Swapping side chains on a nanobody against a DUF6894 family protein

The target is a DUF6894 family protein from Acetobacteraceae: MPRFFFDIDDGETQSTDEEGTELLDGEAASREATSVLPEIARNRRLGGNRRDLTCDVRNGGGQVIFTTSLSQVGRWLKQPLQEVS

Our starting binder is this nanobody: QVQLQESGGGLVQAGGSLRLSCAASGSISRINVMGWYRQAPGKEREFVAGITRGGGTNYADSVKGRFTISRDNAKNTVYLQMNSLKPEDTAVYYCAVALVGLGLHLLPNPDLWDYWGQGTQVTVSS

Here is the predicted structure of the unmutated complex.
Amino acid sequence: MPRFFFDIDDGETQSTDEEGTELLDGEAASREATSVLPEIARNRRLGGNRRDLTCDVRNGGGQVIFTTSLSQVGRWLKQPLQEVS
Amino acid sequence: QVQLQESGGGLVQAGGSLRLSCAASGSISRINVMGWYRQAPGKEREFVAGITRGGGTNYADSVKGRFTISRDNAKNTVYLQMNSLKPEDTAVYYCAVALVGLGLHLLPNPDLWDYWGQGTQVTVSS
């Protein structure tokens, strides 16, 4: 089975997959990236009002063949509670 | 979601040996990298050893030659054989897993690990 590599950028740290995973084909790799990214997002407690996670899938030749991302943008519609004494 | 359970900690005399185990359960098909970190009182959590699904390993310099990491992919269990233990090895040892492959040089970065166990105490008496 061909081998695919999953590179993650969580907005603060980039990780490069040097081991890879054997999967049936590129569509299987795209489904793996799409399904794993939300799980990674749940387990990494990134701060701020914007978080962007990206997973790039590379094939054995080093080409990026698929990319997927999650973006969460929060904004205050009213200022959070402020204590002014 | 993955649950990690460490076992094998305890009290041992300097020069002794212990074998830690960490069994993963839950959504285990996605586990790629497994490893061990430790934290002594008043210190930051530090990398001990990691092992990829393909068997690649990395060790902290302070444990090379004394500790051996291994894994059983069929049981989704990682082991840490600790020989020639020293009082400075006293710490809480944490199991960790990552869901995607990591280059061996990245294993010491704690921010790249996705799940952590509750830890097991290892105490080495002089």

The site has a helical side, with target Val36, Glu39 and Asn43, followed by Arg44 in a loop. Target Phe6 and Ile8 lie on a strand, and the loop beyond them carries Thr13, Ser15, Thr16, Asp17 and Glu19. The nanobody meets the helix with CDR1 and Glu19 with CDR2, while CDR3 reaches across helix, strand and loop.

We number each chain sequentially, without an antibody scheme. Every swap is in the binder, and each mutant is compared with the template, our best design so far. All structures and effects on binding here are predictions, and they may be mistaken.

1. We begin in CDR3 with Leu99 to Phe and Asp114 to Ser, and the mutant ranks far lower. In the template, Leu99 rests against target Val36 and Glu39, while Asp114 forms a salt bridge with target Arg44. The mutant has no reliable predicted placement. A rigid ring may crowd the helix, and serine gives up the charge, but we cannot separate the two effects.

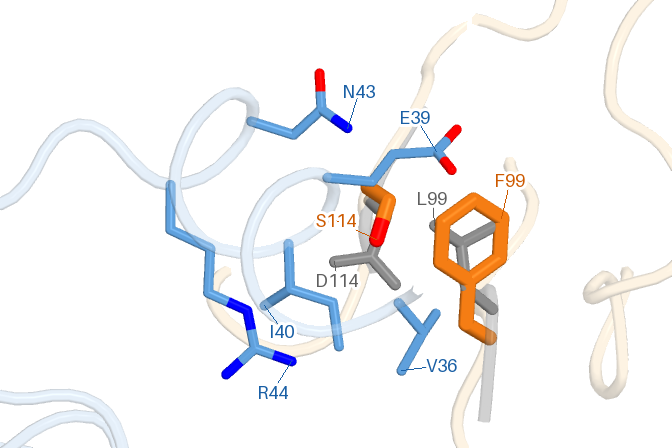
Leu99 to Phe and Asp114 to Ser are overlaid on the template's pose near target Val36, Glu39 and Arg44, with old side chains gray, new ones orange and target residues blue. In every panel, a dashed line is a polar contact in that particular model; the description keeps to bonds found in a majority of the models.

2. With Gly54 to Ser in CDR2 and Val100 to Ile in CDR3, the rank is about the same. Ser54 keeps the backbone hydrogen bond to target Glu19 and adds one from its side chain. Val100 touches target Phe6, whereas Ile100 lies against target Ile8 and Val36. The rearrangement brings no clear gain, so we keep the template.

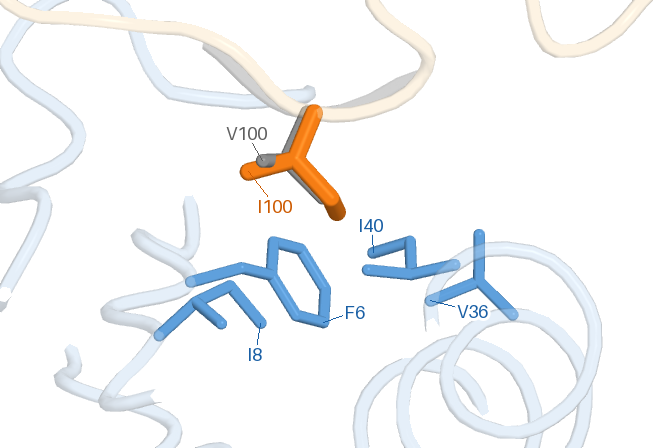
Val100 to Ile is shown among target Phe6, Ile8, Val36 and Ile40.

3. Next come Leu112 to Ile and Tyr115 to Arg, both in CDR3, and this pair ranks much lower. Leu112 normally sits on target Thr13 and Ser15, and Tyr115 hydrogen-bonds to target Glu39 and Asn43. Arginine might seem a natural partner for that glutamate, yet the mutant cannot be placed with confidence. The shape of either original side chain may matter more than charge.

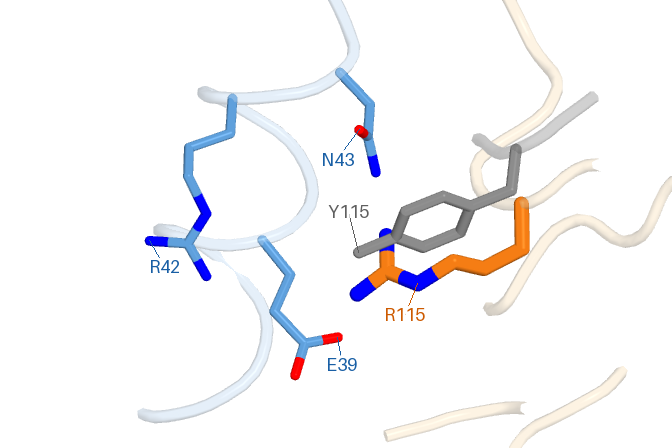
Tyr115 to Arg appears beside target Glu39, Arg42 and Asn43.

4. Arg30 to Tyr in CDR1, with Arg53 to His in CDR2, also ranks far lower. Arg30 makes a hydrogen bond to target Ser35 and a salt bridge to target Glu39, while Arg53 only grazes target Glu19. The new contacts are uncertain, but removing positive charges beside an acidic surface is a plausible cost.

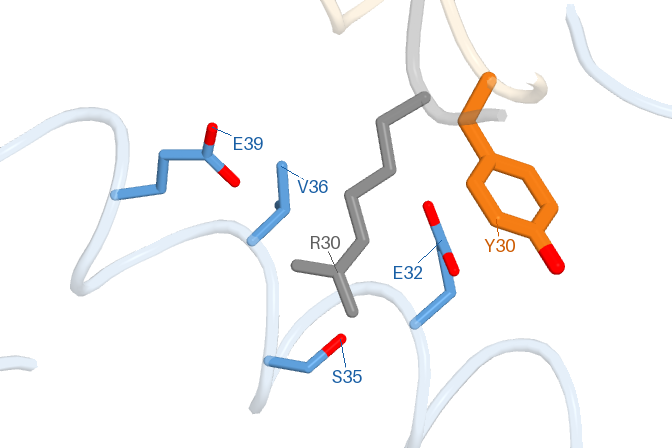
Arg30 to Tyr is overlaid on the template's pose by target Glu32, Ser35, Val36 and Glu39.

5. Combining Gly55 to Arg in CDR2 with Tyr115 to Phe gives a mutant that ranks lower. Gly55 has no lasting contact with the target. Phenylalanine keeps the ring at binder position 115 but lacks the hydroxyl for bonding to target Glu39 and Asn43. That loss could explain the result, though we have no dependable complex, and the new arginine may contribute.

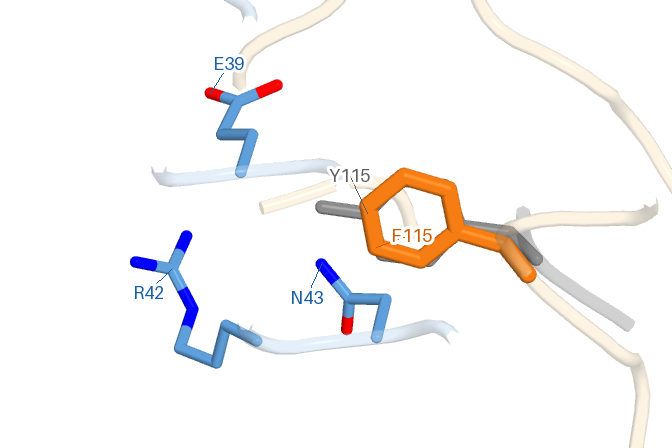
Target Glu39, Arg42 and Asn43 are drawn around Tyr115 to Phe.

6. The mutant carrying Arg53 to Lys and Leu112 to Tyr ranks far lower. Lysine preserves the charge at a position that hardly reaches target Glu19, whereas tyrosine puts a large ring where leucine meets target Thr13 and Ser15. The ring is the likelier problem, although no trustworthy pose emerges to confirm it.

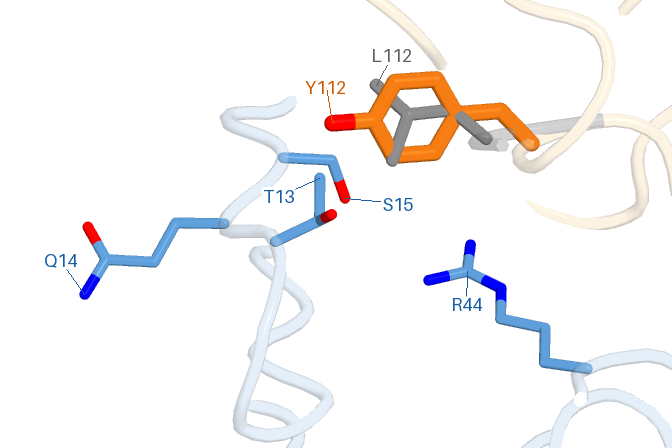
Leu112 to Tyr is shown with target Thr13, Gln14, Ser15 and Arg44.

7. Now take Gly101 to Lys and Gly103 to Arg in CDR3, which together rank much lower. Gly101 brushes target Phe6, Thr16 and Asp17, and Gly103 bonds backbone to backbone with target Thr16. Glycine allows close approach and unusual bends, so long side chains may disturb this fit. How the mutant would sit is unresolved.

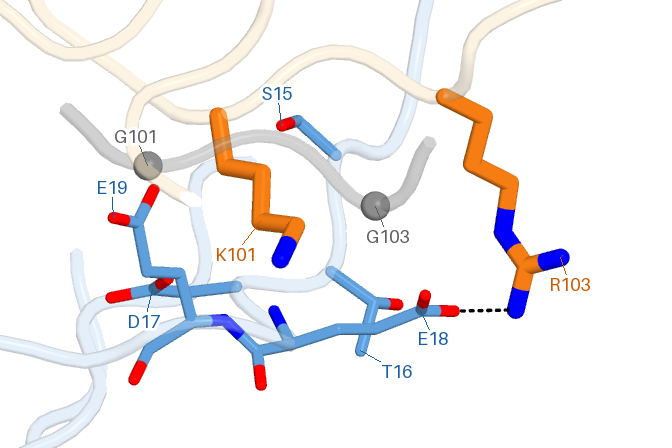
Gly101 to Lys and Gly103 to Arg appear along target Ser15 through Glu19.

8. Leu99 to Ser plus Gly101 to Tyr ranks far lower too. Serine removes most of the hydrocarbon that covers target Val36, and tyrosine adds bulk where glycine skims the target loop. Either a gap or crowding could be responsible, and the prediction settles on no clear arrangement.

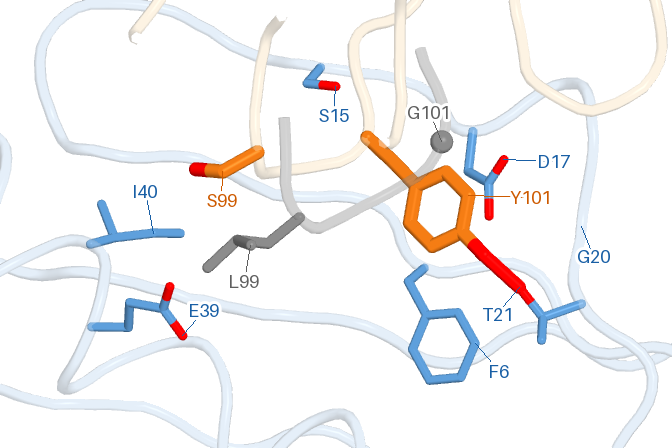
Leu99 to Ser and Gly101 to Tyr are drawn with target Phe6, Asp17, Glu39 and Ile40.

9. Three CDR3 swaps, Val100 to Leu, Asp111 to Glu and Tyr115 to Phe, leave the rank far lower. In the template, Val100 leans on target Phe6, Asp111 just reaches target Arg44, and Tyr115 bonds to the helix. Each swap looks conservative, yet together they yield no convincing pose. The missing tyrosine hydroxyl is again a suspect, without being tested alone.

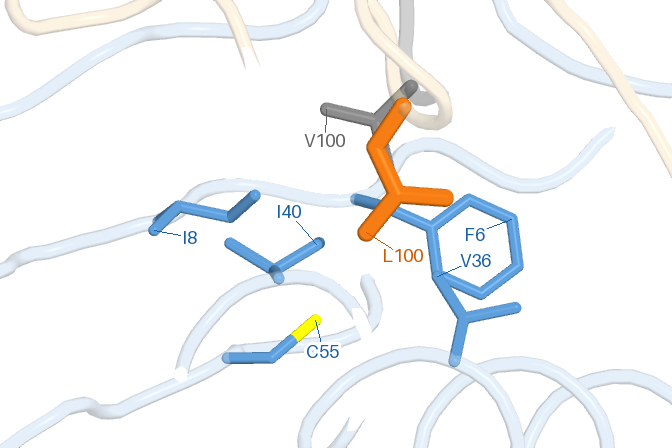
Val100 to Leu is shown among target Phe6, Ile8, Val36, Ile40 and Cys55.

10. Staying in CDR3, Leu102 to Pro with Leu112 to Gln ranks lower. Leu102 makes only glancing contact with target Ser15, Thr16 and Glu18, but proline could restrict the binder's backbone. Glutamine puts a polar amide where Leu112 lies against target Thr13 and Ser15. With the mutant's position uncertain, either explanation remains open.

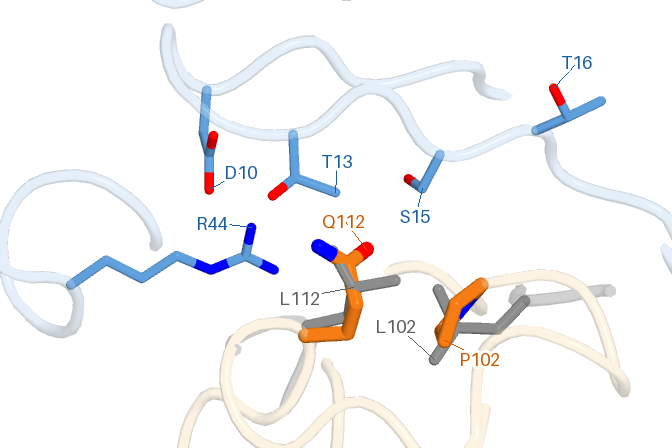
Leu102 to Pro and Leu112 to Gln appear near target Thr13, Ser15, Thr16 and Arg44.

11. For Gly54 to Tyr in CDR2 and Leu106 to Met in CDR3, the rank is much lower. The Gly54 backbone bonds to target Glu19, and Leu106 rests on target Ser15. An aromatic ring may suit the first spot poorly, or flexible methionine may sit less snugly at the second. We have no reliable new contacts to decide by.

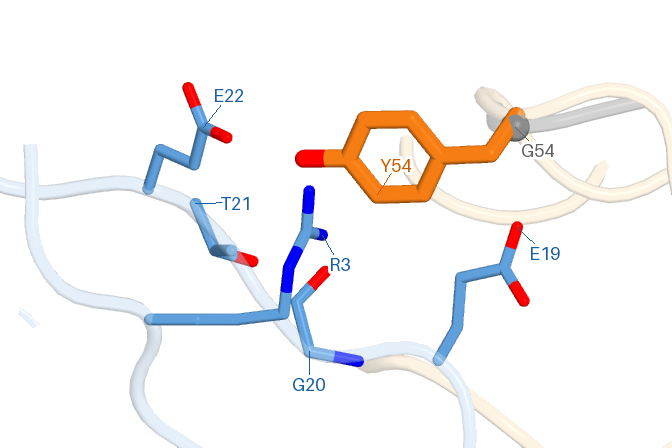
Gly54 to Tyr is overlaid on the template's pose near target Arg3 and Glu19 through Glu22.

12. Leu102 to Phe and Asp114 to Gln make a mutant that ranks far lower. The first swap enlarges a residue at the fringe of the target loop, and the second removes the charge that pairs with target Arg44. The modelled complex is too uncertain to blame either one. Our template is still the starting design.

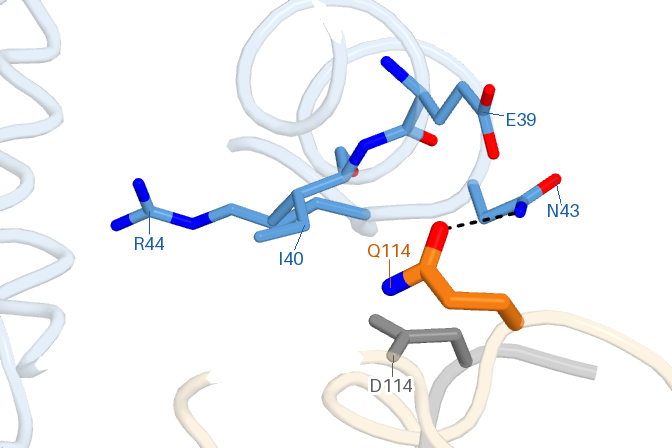
Asp114 to Gln is shown beside target Glu39, Ile40, Asn43 and Arg44.

13. With Ile31 to Leu in CDR1 and Gly54 to Arg, the mutant ranks higher. Arg54 retains the backbone hydrogen bond to target Glu19, lies against that residue and also bonds to its backbone. This fuller contact may outweigh the like charge of target Arg3 nearby. Neither side chain at binder position 31 touches the target steadily, though neighboring Arg30 now reaches target Val36. Both swaps enter the template.

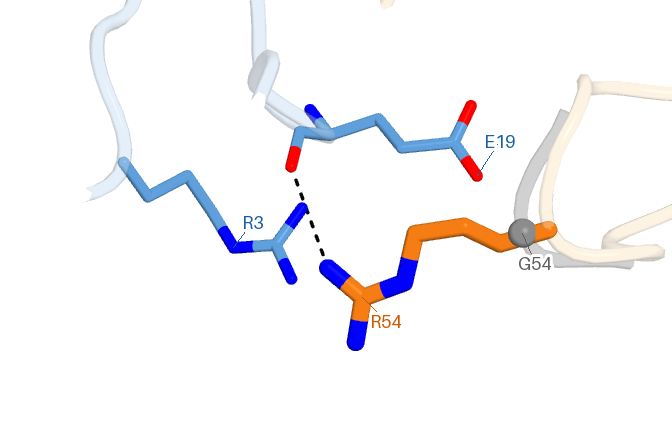
Gly54 to Arg is drawn with target Arg3 and Glu19.

14. Back in CDR3, Gly101 to Asn with Leu106 to Phe ranks higher again. Where glycine only skims the loop, Asn101 nestles against target Asp17 and hydrogen-bonds to it, a natural role for a short amide. Phe106 extends the old contact with target Ser15 to Gln14 and Thr16. Elsewhere, binder Leu31 settles onto target Phe6 and Thr21, while binder Arg30 loses its contacts with target Glu32, Ser35 and Val36. The gains seem to outweigh the losses, and we carry both swaps forward.

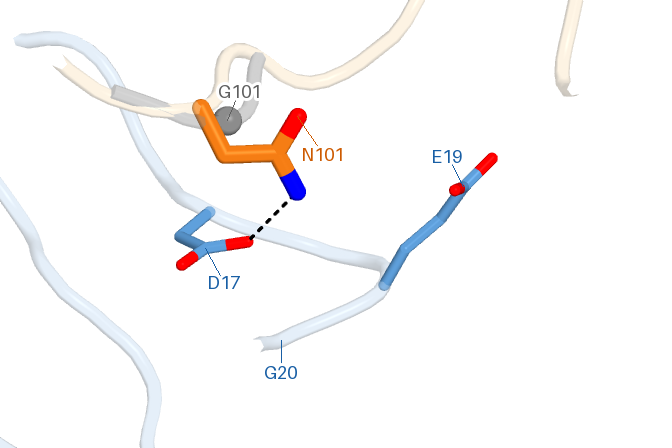
Gly101 to Asn appears beside target Asp17, Glu19 and Gly20.

15. Gly56 to Arg in CDR2 comes with Val100 to Ala and Asp114 to Gln, and the trio ranks higher. Arg56 turns a faint contact with target Glu19 into a salt bridge. Ala100 scarcely reaches target Ile8, which valine rests on in this template. Gln114 trades the salt bridge with target Arg44 for packing against target Ile40 and Asn43, so that bridge appears dispensable here. Binder Ser29 and Arg30 gain hydrogen bonds to target Glu32, and binder Arg53 gains one to target Glu19. Meanwhile, binder Gly103 and Phe106 let go of target Thr16, and binder Leu99 leaves target Ile40. All three swaps join the template, with their individual contributions unknown.

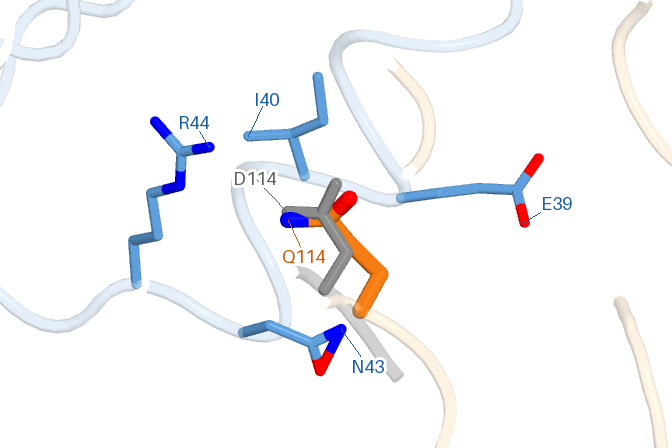
Target Glu39, Ile40, Asn43 and Arg44 are drawn around Asp114 to Gln.

16. In CDR1, Arg30 to Ser with Leu31 to Phe ranks lower. Ser30 keeps the backbone bond to target Glu32 and adds a side-chain bond, while Phe31 covers target Phe6 and Val36 as leucine does. However, binder Ser29 loses its bond to target Glu32, and binder Tyr115 no longer lies against target Glu39. Those losses, or the missing positive charge, may explain the drop. The template stays.

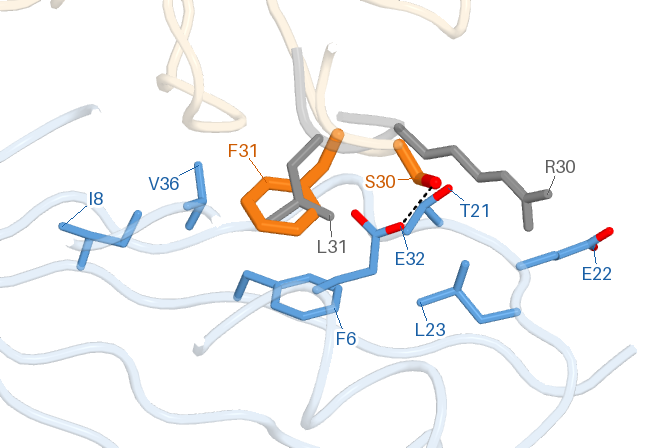
Arg30 to Ser and Leu31 to Phe are shown with target Phe6, Thr21, Glu32 and Val36.

17. Pairing Arg54 to Gly with Asn101 to Pro gives a lower rank. Gly54 keeps only the backbone bond to target Glu19, and binder Thr52 and Arg53 each lose a contact there. Pro101 touches target Phe6 and Asp17 and makes a backbone bond to target Ser15, but lacks asparagine's hydrogen bonds to target Asp17 and Thr21. New contacts from binder Arg30, Ala100 and Gly103 apparently do not compensate, and neither swap is kept.

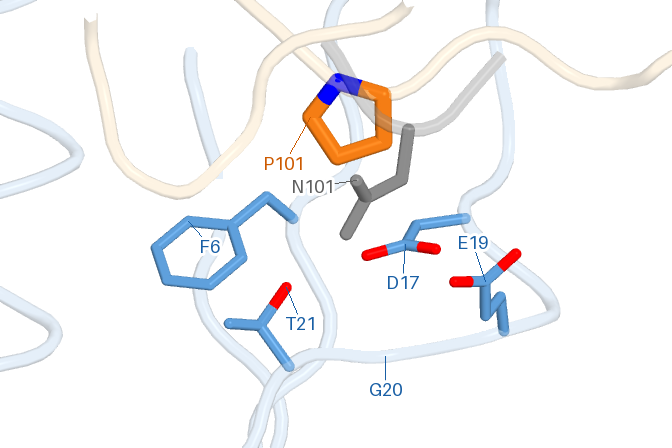
Asn101 to Pro appears among target Phe6, Asp17, Glu19 and Thr21.

18. Leu31 to Phe together with Leu99 to Thr ranks far lower. Both leucines meet target Val36, with Leu31 also on target Phe6 and Leu99 on target Glu39. This mutant has no credible placement, whereas mutant 16 keeps one with Phe31. That points tentatively to short, polar threonine as a poor replacement against the helix.

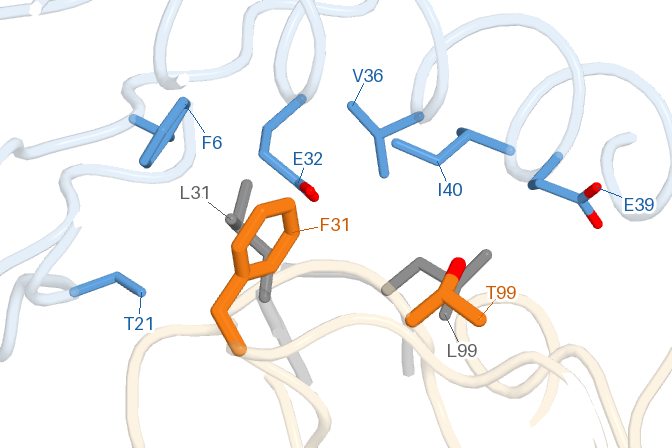
Leu31 to Phe and Leu99 to Thr are drawn with target Phe6, Val36, Glu39 and Ile40.

The best design overall is mutant 15, which ranks far higher than the start and has a confidently predicted interface. It carries Ile31 to Leu, Gly54 to Arg, Gly56 to Arg, Val100 to Ala, Gly101 to Asn, Leu106 to Phe and Asp114 to Gln.

Here is its sequence: QVQLQESGGGLVQAGGSLRLSCAASGSISRLNVMGWYRQAPGKEREFVAGITRRGRTNYADSVKGRFTISRDNAKNTVYLQMNSLKPEDTAVYYCAVALANLGLHFLPNPDLWQYWGQGTQVTVSS

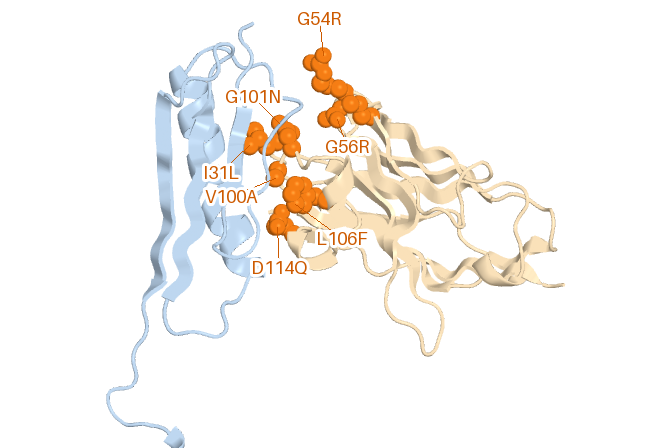
The whole final complex shows the target in pale blue and the binder in pale orange, with side chains that differ from the start as orange spheres.

So what does this target want? Because the swaps come in groups, our reading of each position is an inference. Along the target's acidic loop, the predictions favor positive charge and hydrogen bonding: arginines at binder positions 54 and 56 around target Glu19, supported by binder Thr52 and Arg53, and a short amide at binder position 101 for target Asp17 and Thr21.

Over target Phe6 and Val36, they favor leucines at binder positions 31 and 99, with room for a small alanine at 100. Binder Phe106 and Leu112 supply hydrophobic side chains around target Thr13. The helix also takes polar partners, with binder Ser29 and the Arg30 backbone at target Glu32, binder Tyr115 and the Gln1 backbone at target Glu39, and binder Gln114 against target Ile40 and Asn43.

In the binder, the predictions argue against replacing Leu99, Leu112, Tyr115 or Arg30, and against long or bulky side chains at 101 and 103. Added positive charge is no general remedy, even on this acidic site. It is favored where the side chain is modelled in direct contact with target Glu19.